# Substitutions in a nanobody against a barrier-to-autointegration factor-like protein

The target is a barrier-to-autointegration factor-like protein from a bilaterian animal, and the binder is a 124-residue nanobody.

Target sequence: MTTSQKHRRFCCEPMGDKLVYDLPGIGPVLGGRLQNKGLIRARDVLGRFLILNKDEWKFKSWLRDSCGANAKQQRDCYNCLREWTSNNL

Starting nanobody: DVQLVESGGGLVQPGGSLRLSCAYSGSVSSLSFVDWYRQAPGKERELVAGIDIKYDDEADSTNYADSVKGRFTISRDSAKNTVYLQMNSLKPEDTAVYYCNALRVSETGGYDYWGQGTQVTVSS

The predicted pose of the binder on its target:
């Protein structure tokens, strides 16, 4: 299976001022919950990913606790941030 | 502040077992994860196992490195503020200093705390 178009688009660009909704796996409902906790932009979620040492299990647990992400949503967001950080940091 | 004290290391023959303990104390109420890492001579420190301790009344969520799955079990006793690593079917490649790490994640950042480490030697 190939990665989604949302994933490819995100990973081929600078993160800039992208919103949390631009992250793969994060739609209007999950994004709204993240924004209610003060995580407005994709870079804010990246910050949490880095605090968690880019650890897959910890990040997925945090994402579920923070916005209720299911297993697919967790995987999609993690894979995107892993790839983006590998290419850009 | 949080203090971690590891214990239970030692010398054991291949195929043997050891149980490591990590007692955490101090300002522990907001800790999110407790992990075991290990570092063999000349190698980088690597994650061995982790346990999510955020909630006392939920089943524990755990994670393991592929190299130890099926042989090692992480668990906790929340009443004693202690995390355990049960190590079975030990192999020479498990020889390392094992470190306990506790991670606090807050809205403003993350803090982690390390123990001093305990030596595990698997040798005939």
């Amino acid at each position: 299976m190939t990665t989604s178009q949302k994933h490819r688009r995100f990973c081929c660009e600078p993160m800039g001022d992208k919103l949390v909704y631009d992250l793969p796996g994060i739609g209007p409902v999950l994004g709204g919950r993240l924004q209610n906790k003060g995580l407005i932009r994709a870079r804010d979620v990246l910050g949490r990913f880095l605090i968690l040492n880019k650890d897959e299990w910890k990040f997925k647990s945090w994402l579920r606790d923070s916005c209720g992400a299911n297993a697919k949503q967790q995987r999609d967001c993690y894979n995107c941030l892993r790839e983006w950080t590998s290419n850009n940091l | 502040d949080v203090q971690l004290v590891e214990s239970g290391g030692g010398l054991v023959q291949p195929g043997g077992s050891l149980r490591l303990s990590c007692a955490y104390s101090g300002s522990v109420s907001s800790l999110s994860f407790v992990d075991w890492y290990r570092q063999a001579p000349g190698k980088e420190r690597e994650l061995v196992a982790g346990i999510d301790i955020k909630y006392d009344d939920e089943a524990d969520s755990t994670n393991y490195a592929d190299s130890v799955k099926g042989r090692f079990t992480i668990s906790r006793d929340s009443a004693k503020n202690t995390v355990y690593l049960q190590m079975n079917s030990l192999k020479p490649e498990d020889t390392a200093v094992y470190y306990c790490n506790a991670l606090r994640v807050s809205e403003t950042g993350g803090y982690d705390y390390w123990g001093q480490g305990t030596q595990v030697t698997v040798s005939s």

The site is a mostly helical stretch of the target from Arg48 to Asp65, where hydrophobic and charged side chains sit together. Numbering is sequential along each chain and follows no antibody scheme. Every structure and binding outcome here comes from prediction, with nothing measured.

Each candidate is made from the running best, initially the starting nanobody, and compared with it. Substituted residues always belong to the binder.

## Candidate 1

Ser106 and Gly110, both in CDR3, graze target Arg48 and Ile51 respectively. Do Ser106Thr and Gly110Ser improve or worsen predicted binding?

Result: Neither; the pair looks neutral and is not kept. Ser110 now rests against target Ile51, while Thr106 still only brushes Arg48. These small additions seem tolerated, but the extra contact brings no evident benefit.

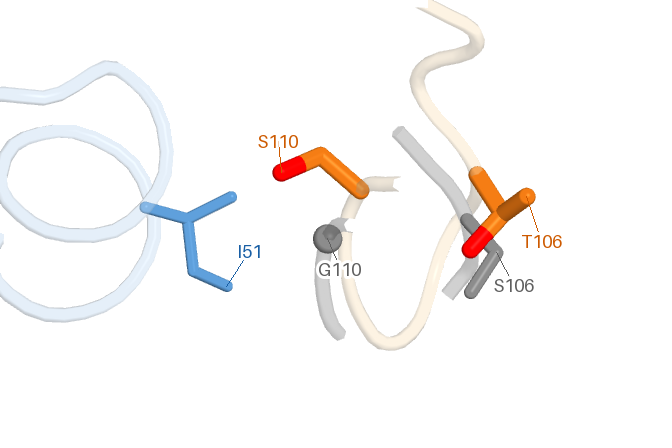
Gly110Ser and Ser106Thr with target Ile51, showing old side chains in gray, new ones in orange and target residues in blue. Each close-up shows one of several predicted models, with close polar atoms joined by dashes; some don't hold up in repeat predictions, and the text doesn't count them.

## Candidate 2

Phe33 in CDR1 lies against target Leu52, Trp57 and Lys58, and Leu103 in CDR3 shares Leu52 and Lys58. Is the Phe33Trp/Leu103Phe variant predicted to bind more tightly than the running best?

Result: No, much less tightly. It has no reliable placement on the target. Enlarging two side chains that meet the same patch may overcrowd it.

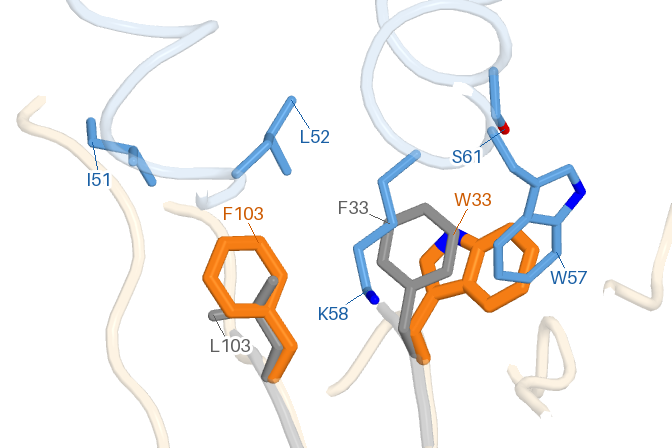
Phe33Trp and Leu103Phe laid onto the earlier pose, with target Ile51, Leu52, Trp57, Lys58 and Ser61.

## Candidate 3

Phe33 and Leu103 both contact target Leu52 and Lys58, while Gly110 skims target Ile51. Tighter or looser predicted binding after Phe33Pro, Leu103Phe and Gly110Tyr?

Result: Looser, and the binding arrangement is uncertain. Proline removes the aromatic ring and constrains the backbone, which could matter, though two bulky additions in CDR3 arrive with it.

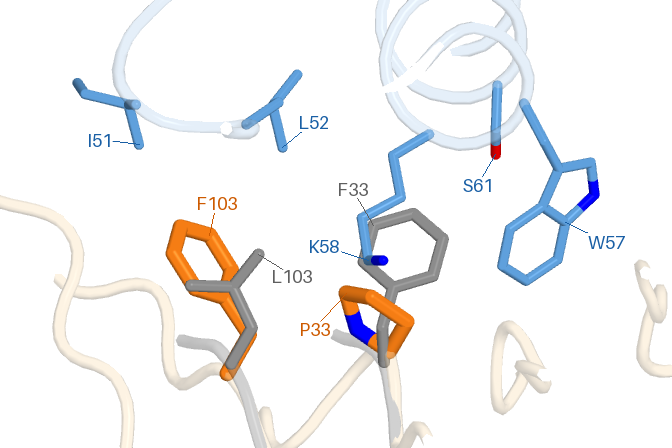
Phe33Pro and Leu103Phe laid onto the earlier pose, with target Ile51, Leu52, Trp57, Lys58 and Ser61.

## Candidate 4

Asp35 in CDR1 forms a salt bridge with target Lys58, and Tyr55 in CDR2 lightly touches target Asp65. What consequence do Asp35Ile and Tyr55Phe have for modelled binding?

Result: It becomes much weaker, with no dependable pose. Isoleucine cannot balance the lysine's charge, a plausible cause, although the loss of the tyrosine hydroxyl is not tested separately.

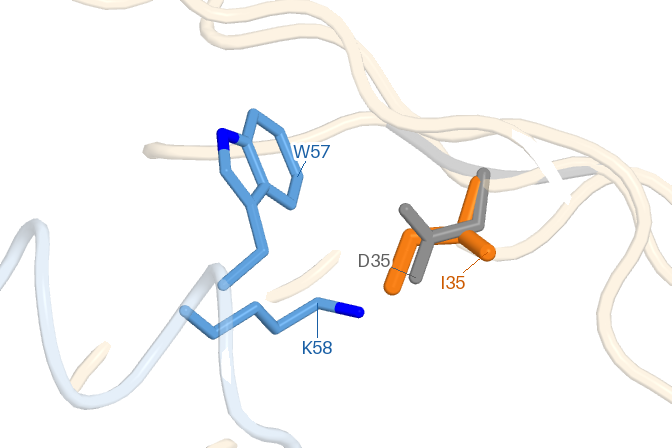
Asp35Ile laid onto the earlier pose, with target Trp57 and Lys58.

## Candidate 5

Phe33 covers target Leu52, Trp57 and Lys58, while Lys54 in CDR2 makes a salt bridge with target Asp65. What is the expected affinity change for Phe33Asp with Lys54Tyr?

Result: A decrease. The variant cannot be placed with confidence. Aspartate is probably a poor replacement for a ring on this largely nonpolar patch, even with target Lys58 nearby, and tyrosine gives up the charge pairing.

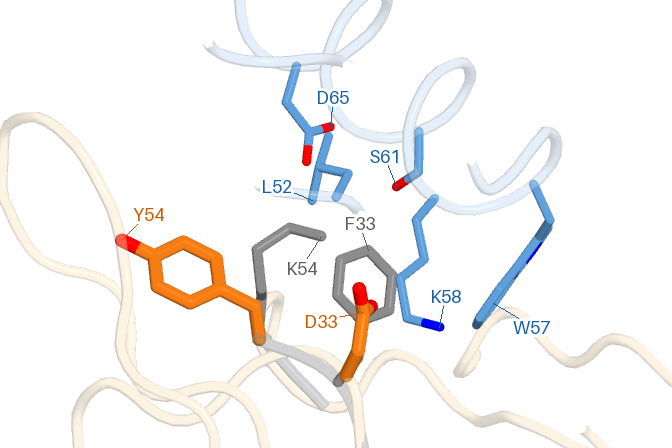
Phe33Asp and Lys54Tyr laid onto the earlier pose, with target Leu52, Trp57, Lys58, Ser61 and Asp65.

## Candidate 6

Lys54 pairs with target Asp65, and Gly110 sits at the edge of target Ile51. Can you tell whether Lys54His and Gly110Glu improve or worsen predicted binding?

Result: They worsen it greatly, leaving no trustworthy pose. Histidine is mostly uncharged at neutral pH, and glutamate brings a charge toward a hydrophobic side chain. Either could contribute.

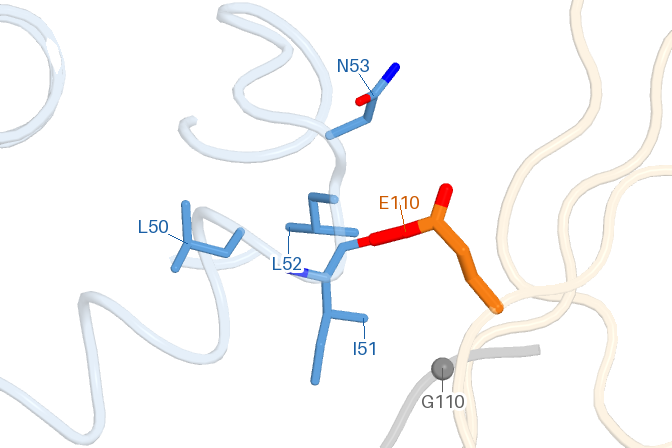
Gly110Glu with target Leu50, Ile51, Leu52 and Asn53.

## Candidate 7

Phe33 meets target Leu52, Trp57 and Lys58, while Gly109 and Gly110 in CDR3 both graze target Ile51. Should the Phe33Pro/Gly109Lys/Gly110Asp variant bind more tightly than the running best in the model?

Result: No, far less tightly, and its position is unresolved. Besides losing the ring, it swaps two flexible glycines for charged residues, which may suit neither the loop nor the isoleucine opposite.

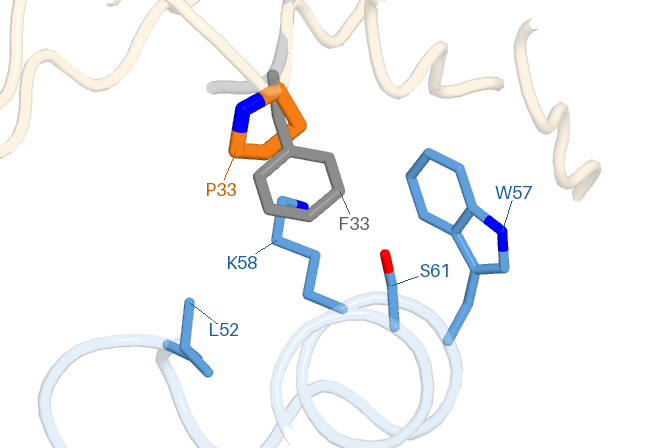
Phe33Pro laid onto the earlier pose, with target Leu52, Trp57, Lys58 and Ser61.

## Candidate 8

Phe33 leans on target Leu52, Trp57 and Lys58. Binder Gly50 and Ile51 in CDR2 brush target Trp57, and Gly109 brushes target Ile51. Is predicted binding tighter or looser after Phe33Leu, Gly50Asp, Ile51Thr and Gly109Lys?

Result: Much looser, with no convincing pose. Gly50 may leave little room for a side chain beside the tryptophan. With four substitutions together, it remains unclear whether leucine alone could serve at position 33.

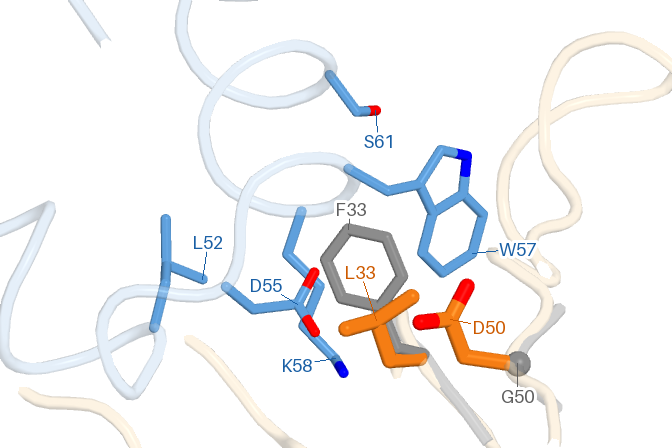
Phe33Leu and Gly50Asp laid onto the earlier pose, with target Leu52, Asp55, Trp57, Lys58 and Ser61.

## Candidate 9

In CDR3, Val105 rests on target Ile51 and Ser106 just reaches target Arg48. What do Val105Leu and Ser106Thr do to modelled binding?

Result: It becomes stronger, and this candidate is the new running best. Leu105 contacts target Leu52 and Thr106 makes a backbone hydrogen bond to Arg48, although Leu103 loses its contact with target Lys58. Thr106 lacks that bond in candidate 1, so the longer leucine may help reseat the loop.

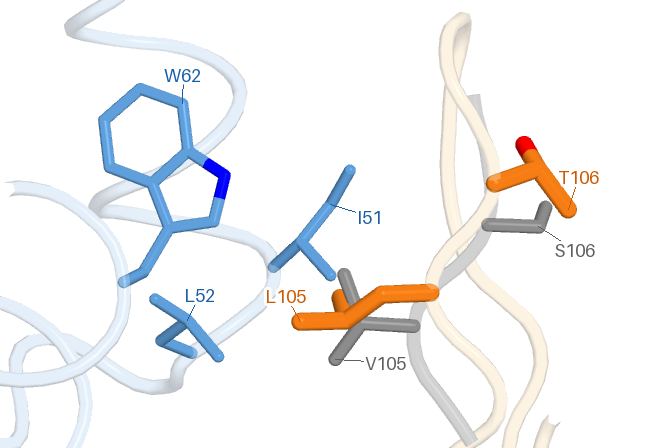
Val105Leu and Ser106Thr with target Ile51, Leu52 and Trp62.

## Candidate 10

Binder Gly50 and Ile51 lightly touch target Trp57. In CDR3, Glu107 makes a backbone hydrogen bond to target Arg48, which Thr108 grazes. What affinity change is expected from Gly50Phe, Ile51Leu, Glu107Ser and Thr108Ala?

Result: A large decrease, without a reliable pose. A phenyl ring in place of glycine could collide with target Trp57, though the other substitutions may share responsibility.

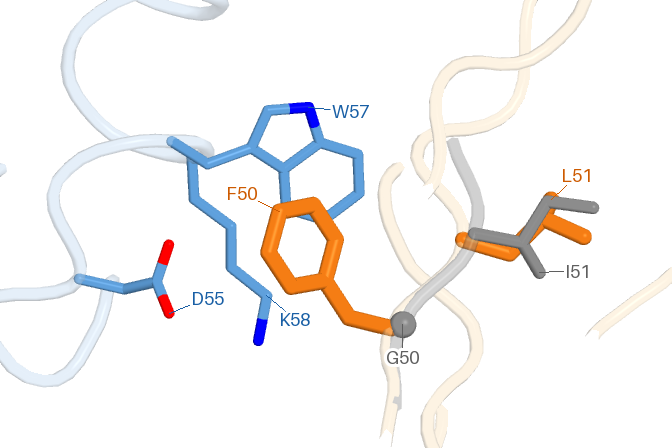
Gly50Phe and Ile51Leu laid onto the earlier pose, with target Asp55, Trp57 and Lys58.

## Candidate 11

Phe33 now contacts target Leu52, Trp57, Lys58 and Ser61. Tyr55 skims target Asp65, and Leu103 skims target Ile51 and Leu52. Do Phe33Gly, Tyr55Arg and Leu103Ile improve or worsen predicted binding?

Result: They worsen it sharply, and no arrangement is credible. Glycine would leave a gap where the ring sits, and any attraction between Arg55 and target Asp65 apparently fails to offset the losses.

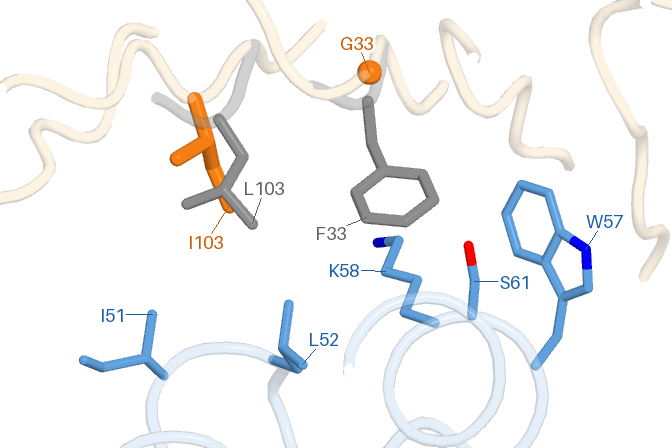
Phe33Gly and Leu103Ile laid onto the earlier pose, with target Ile51, Leu52, Trp57, Lys58 and Ser61.

## Candidate 12

Glu58 in CDR2 has no lasting target contact, and Gly110 grazes target Ile51. Is the Glu58Asp/Gly110Ala variant predicted to bind more tightly than the running best?

Result: Yes, more tightly, and both substitutions carry forward. Their own contacts hardly change, so these do not explain the gain. Elsewhere, binder Asp52 packs against target Ser61, binder Ser61 hydrogen-bonds to that same serine, and binder Thr62 makes a backbone hydrogen bond to target Trp57. The Lys54 salt bridge and the Glu107 backbone bond disappear, suggesting that neither is essential.

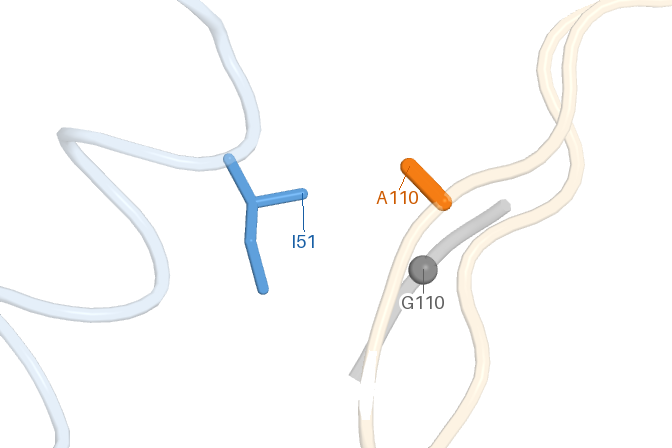
Gly110Ala with target Ile51.

## Candidate 13

Val28, Ser30 and Ser32 in CDR1 make no steady target contact, and Glu107 now only brushes target Arg48. Tighter or looser computed binding after Val28Thr, Ser30Gly, Ser32Asn and Glu107Ser?

Result: Tighter, making this the running best. Asn32 lightly touches target Trp62, and Leu105 now nestles against it. Ser107 still grazes Arg48, while Thr28 and Gly30 make no steady contact. Better coverage of the tryptophan may explain the gain, but no single substitution can be credited.

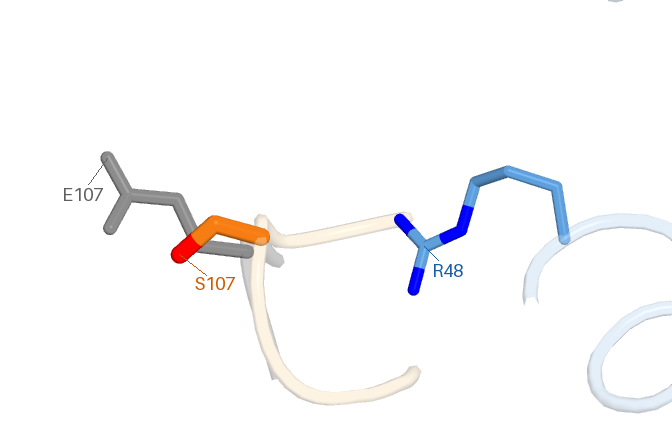
Glu107Ser with target Arg48.

## Candidate 14

Phe33 sits against target Trp57, Lys58 and Ser61, with binder Gly50 and Ile51 at the fringe of Trp57. What consequence do Phe33Asp, Gly50Lys and Ile51Leu have for predicted binding?

Result: It becomes far weaker, and the pose is uncertain. Two charges arrive around the tryptophan, probably a poor exchange for an aromatic partner and a compact glycine.

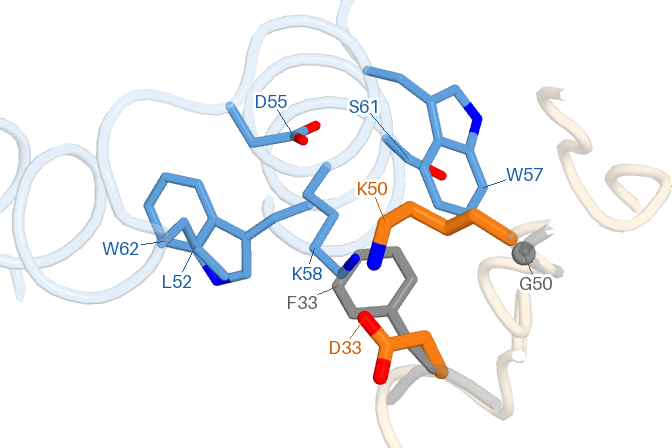
Phe33Asp and Gly50Lys laid onto the earlier pose, with target Leu52, Asp55, Trp57, Lys58, Ser61 and Trp62.

## Candidate 15

Val34 in CDR1 and Ile53 in CDR2 have no persistent target contact, while Leu105 lies against target Leu52 and Trp62. What is the expected affinity change for Val34Met, Ile53Met and Leu105Phe?

Result: An increase, and all three join the running best. Phe105 spans target Arg48, Ile51, Leu52 and Trp62. Phe33 gains contacts with Leu52 and Trp62, and binder Asp52 gains one with target Trp57. Asp52 loses its hydrogen bond to target Ser61, and Lys54 and Tyr55 stop packing against target Asp65. The broad ring plausibly fills the hydrophobic patch better, though the methionines, neither in steady contact, could act indirectly.

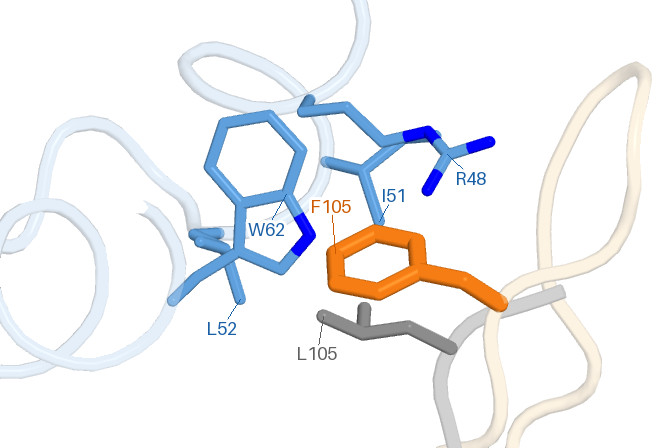
Leu105Phe with target Arg48, Ile51, Leu52 and Trp62.

## Candidate 16

Phe33 now reaches target Leu52, Trp57, Lys58, Ser61 and Trp62, and Tyr55 lies against target Arg64. Do Phe33Asp and Tyr55Ser improve or worsen modelled binding?

Result: They worsen it greatly, with no dependable placement. Two aromatic rings give way to short polar side chains, probably removing much of the packing surface.

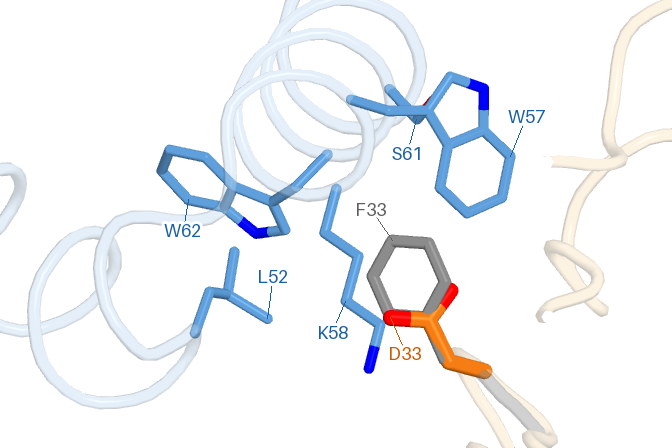
Phe33Asp laid onto the earlier pose, with target Leu52, Trp57, Lys58, Ser61 and Trp62.

## What does this target want from a binder?

The best design is candidate 15, which has a confidently modelled interface and is predicted to bind far better than the start. It carries Val28Thr, Ser30Gly, Ser32Asn, Val34Met, Ile53Met, Glu58Asp, Val105Phe, Ser106Thr, Glu107Ser and Gly110Ala.

Final nanobody: DVQLVESGGGLVQPGGSLRLSCAYSGSTSGLNFMDWYRQAPGKERELVAGIDMKYDDDADSTNYADSVKGRFTISRDSAKNTVYLQMNSLKPEDTAVYYCNALRFTSTGAYDYWGQGTQVTVSS

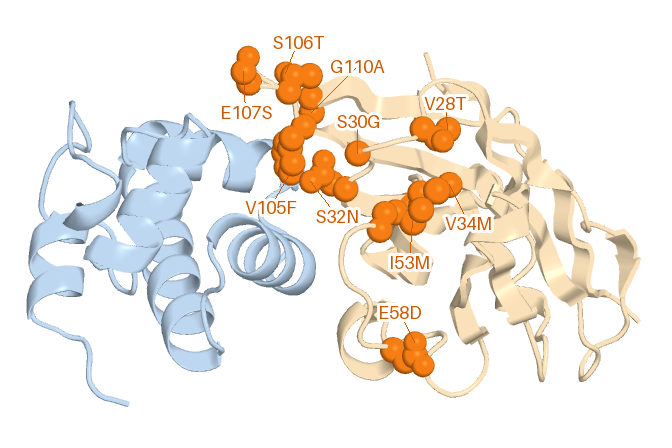
The whole final complex, with the target in pale blue, the binder in pale orange and side chains that differ from the start as orange spheres.

The predictions favor two phenylalanines on the target's hydrophobic surface. Binder Phe33 covers target Leu52, Trp57, Lys58, Ser61 and Trp62, while Phe105 covers Arg48, Ile51, Leu52 and Trp62. Nonpolar Leu103 and small Ala110 add packing against target Ile51, and framework Asn63 rests on target Trp57.

Around this core, the favored design meets the target's positive charges with aspartates: binder Asp35 pairs with Lys58, and binder Asp52 with Arg64, despite lying near the like-charged target Asp65. Binder Tyr55 also lies against Arg64, and Thr106 makes a backbone hydrogen bond to Arg48.

The predictions disfavor replacing Phe33, removing the charge of Asp35, putting bulky or charged residues at binder positions 50 and 110, and placing lysine at 109. Each of these is tested only alongside other substitutions, so the warnings are inferences, firmest for Phe33, where every replacement comes with weaker predicted binding.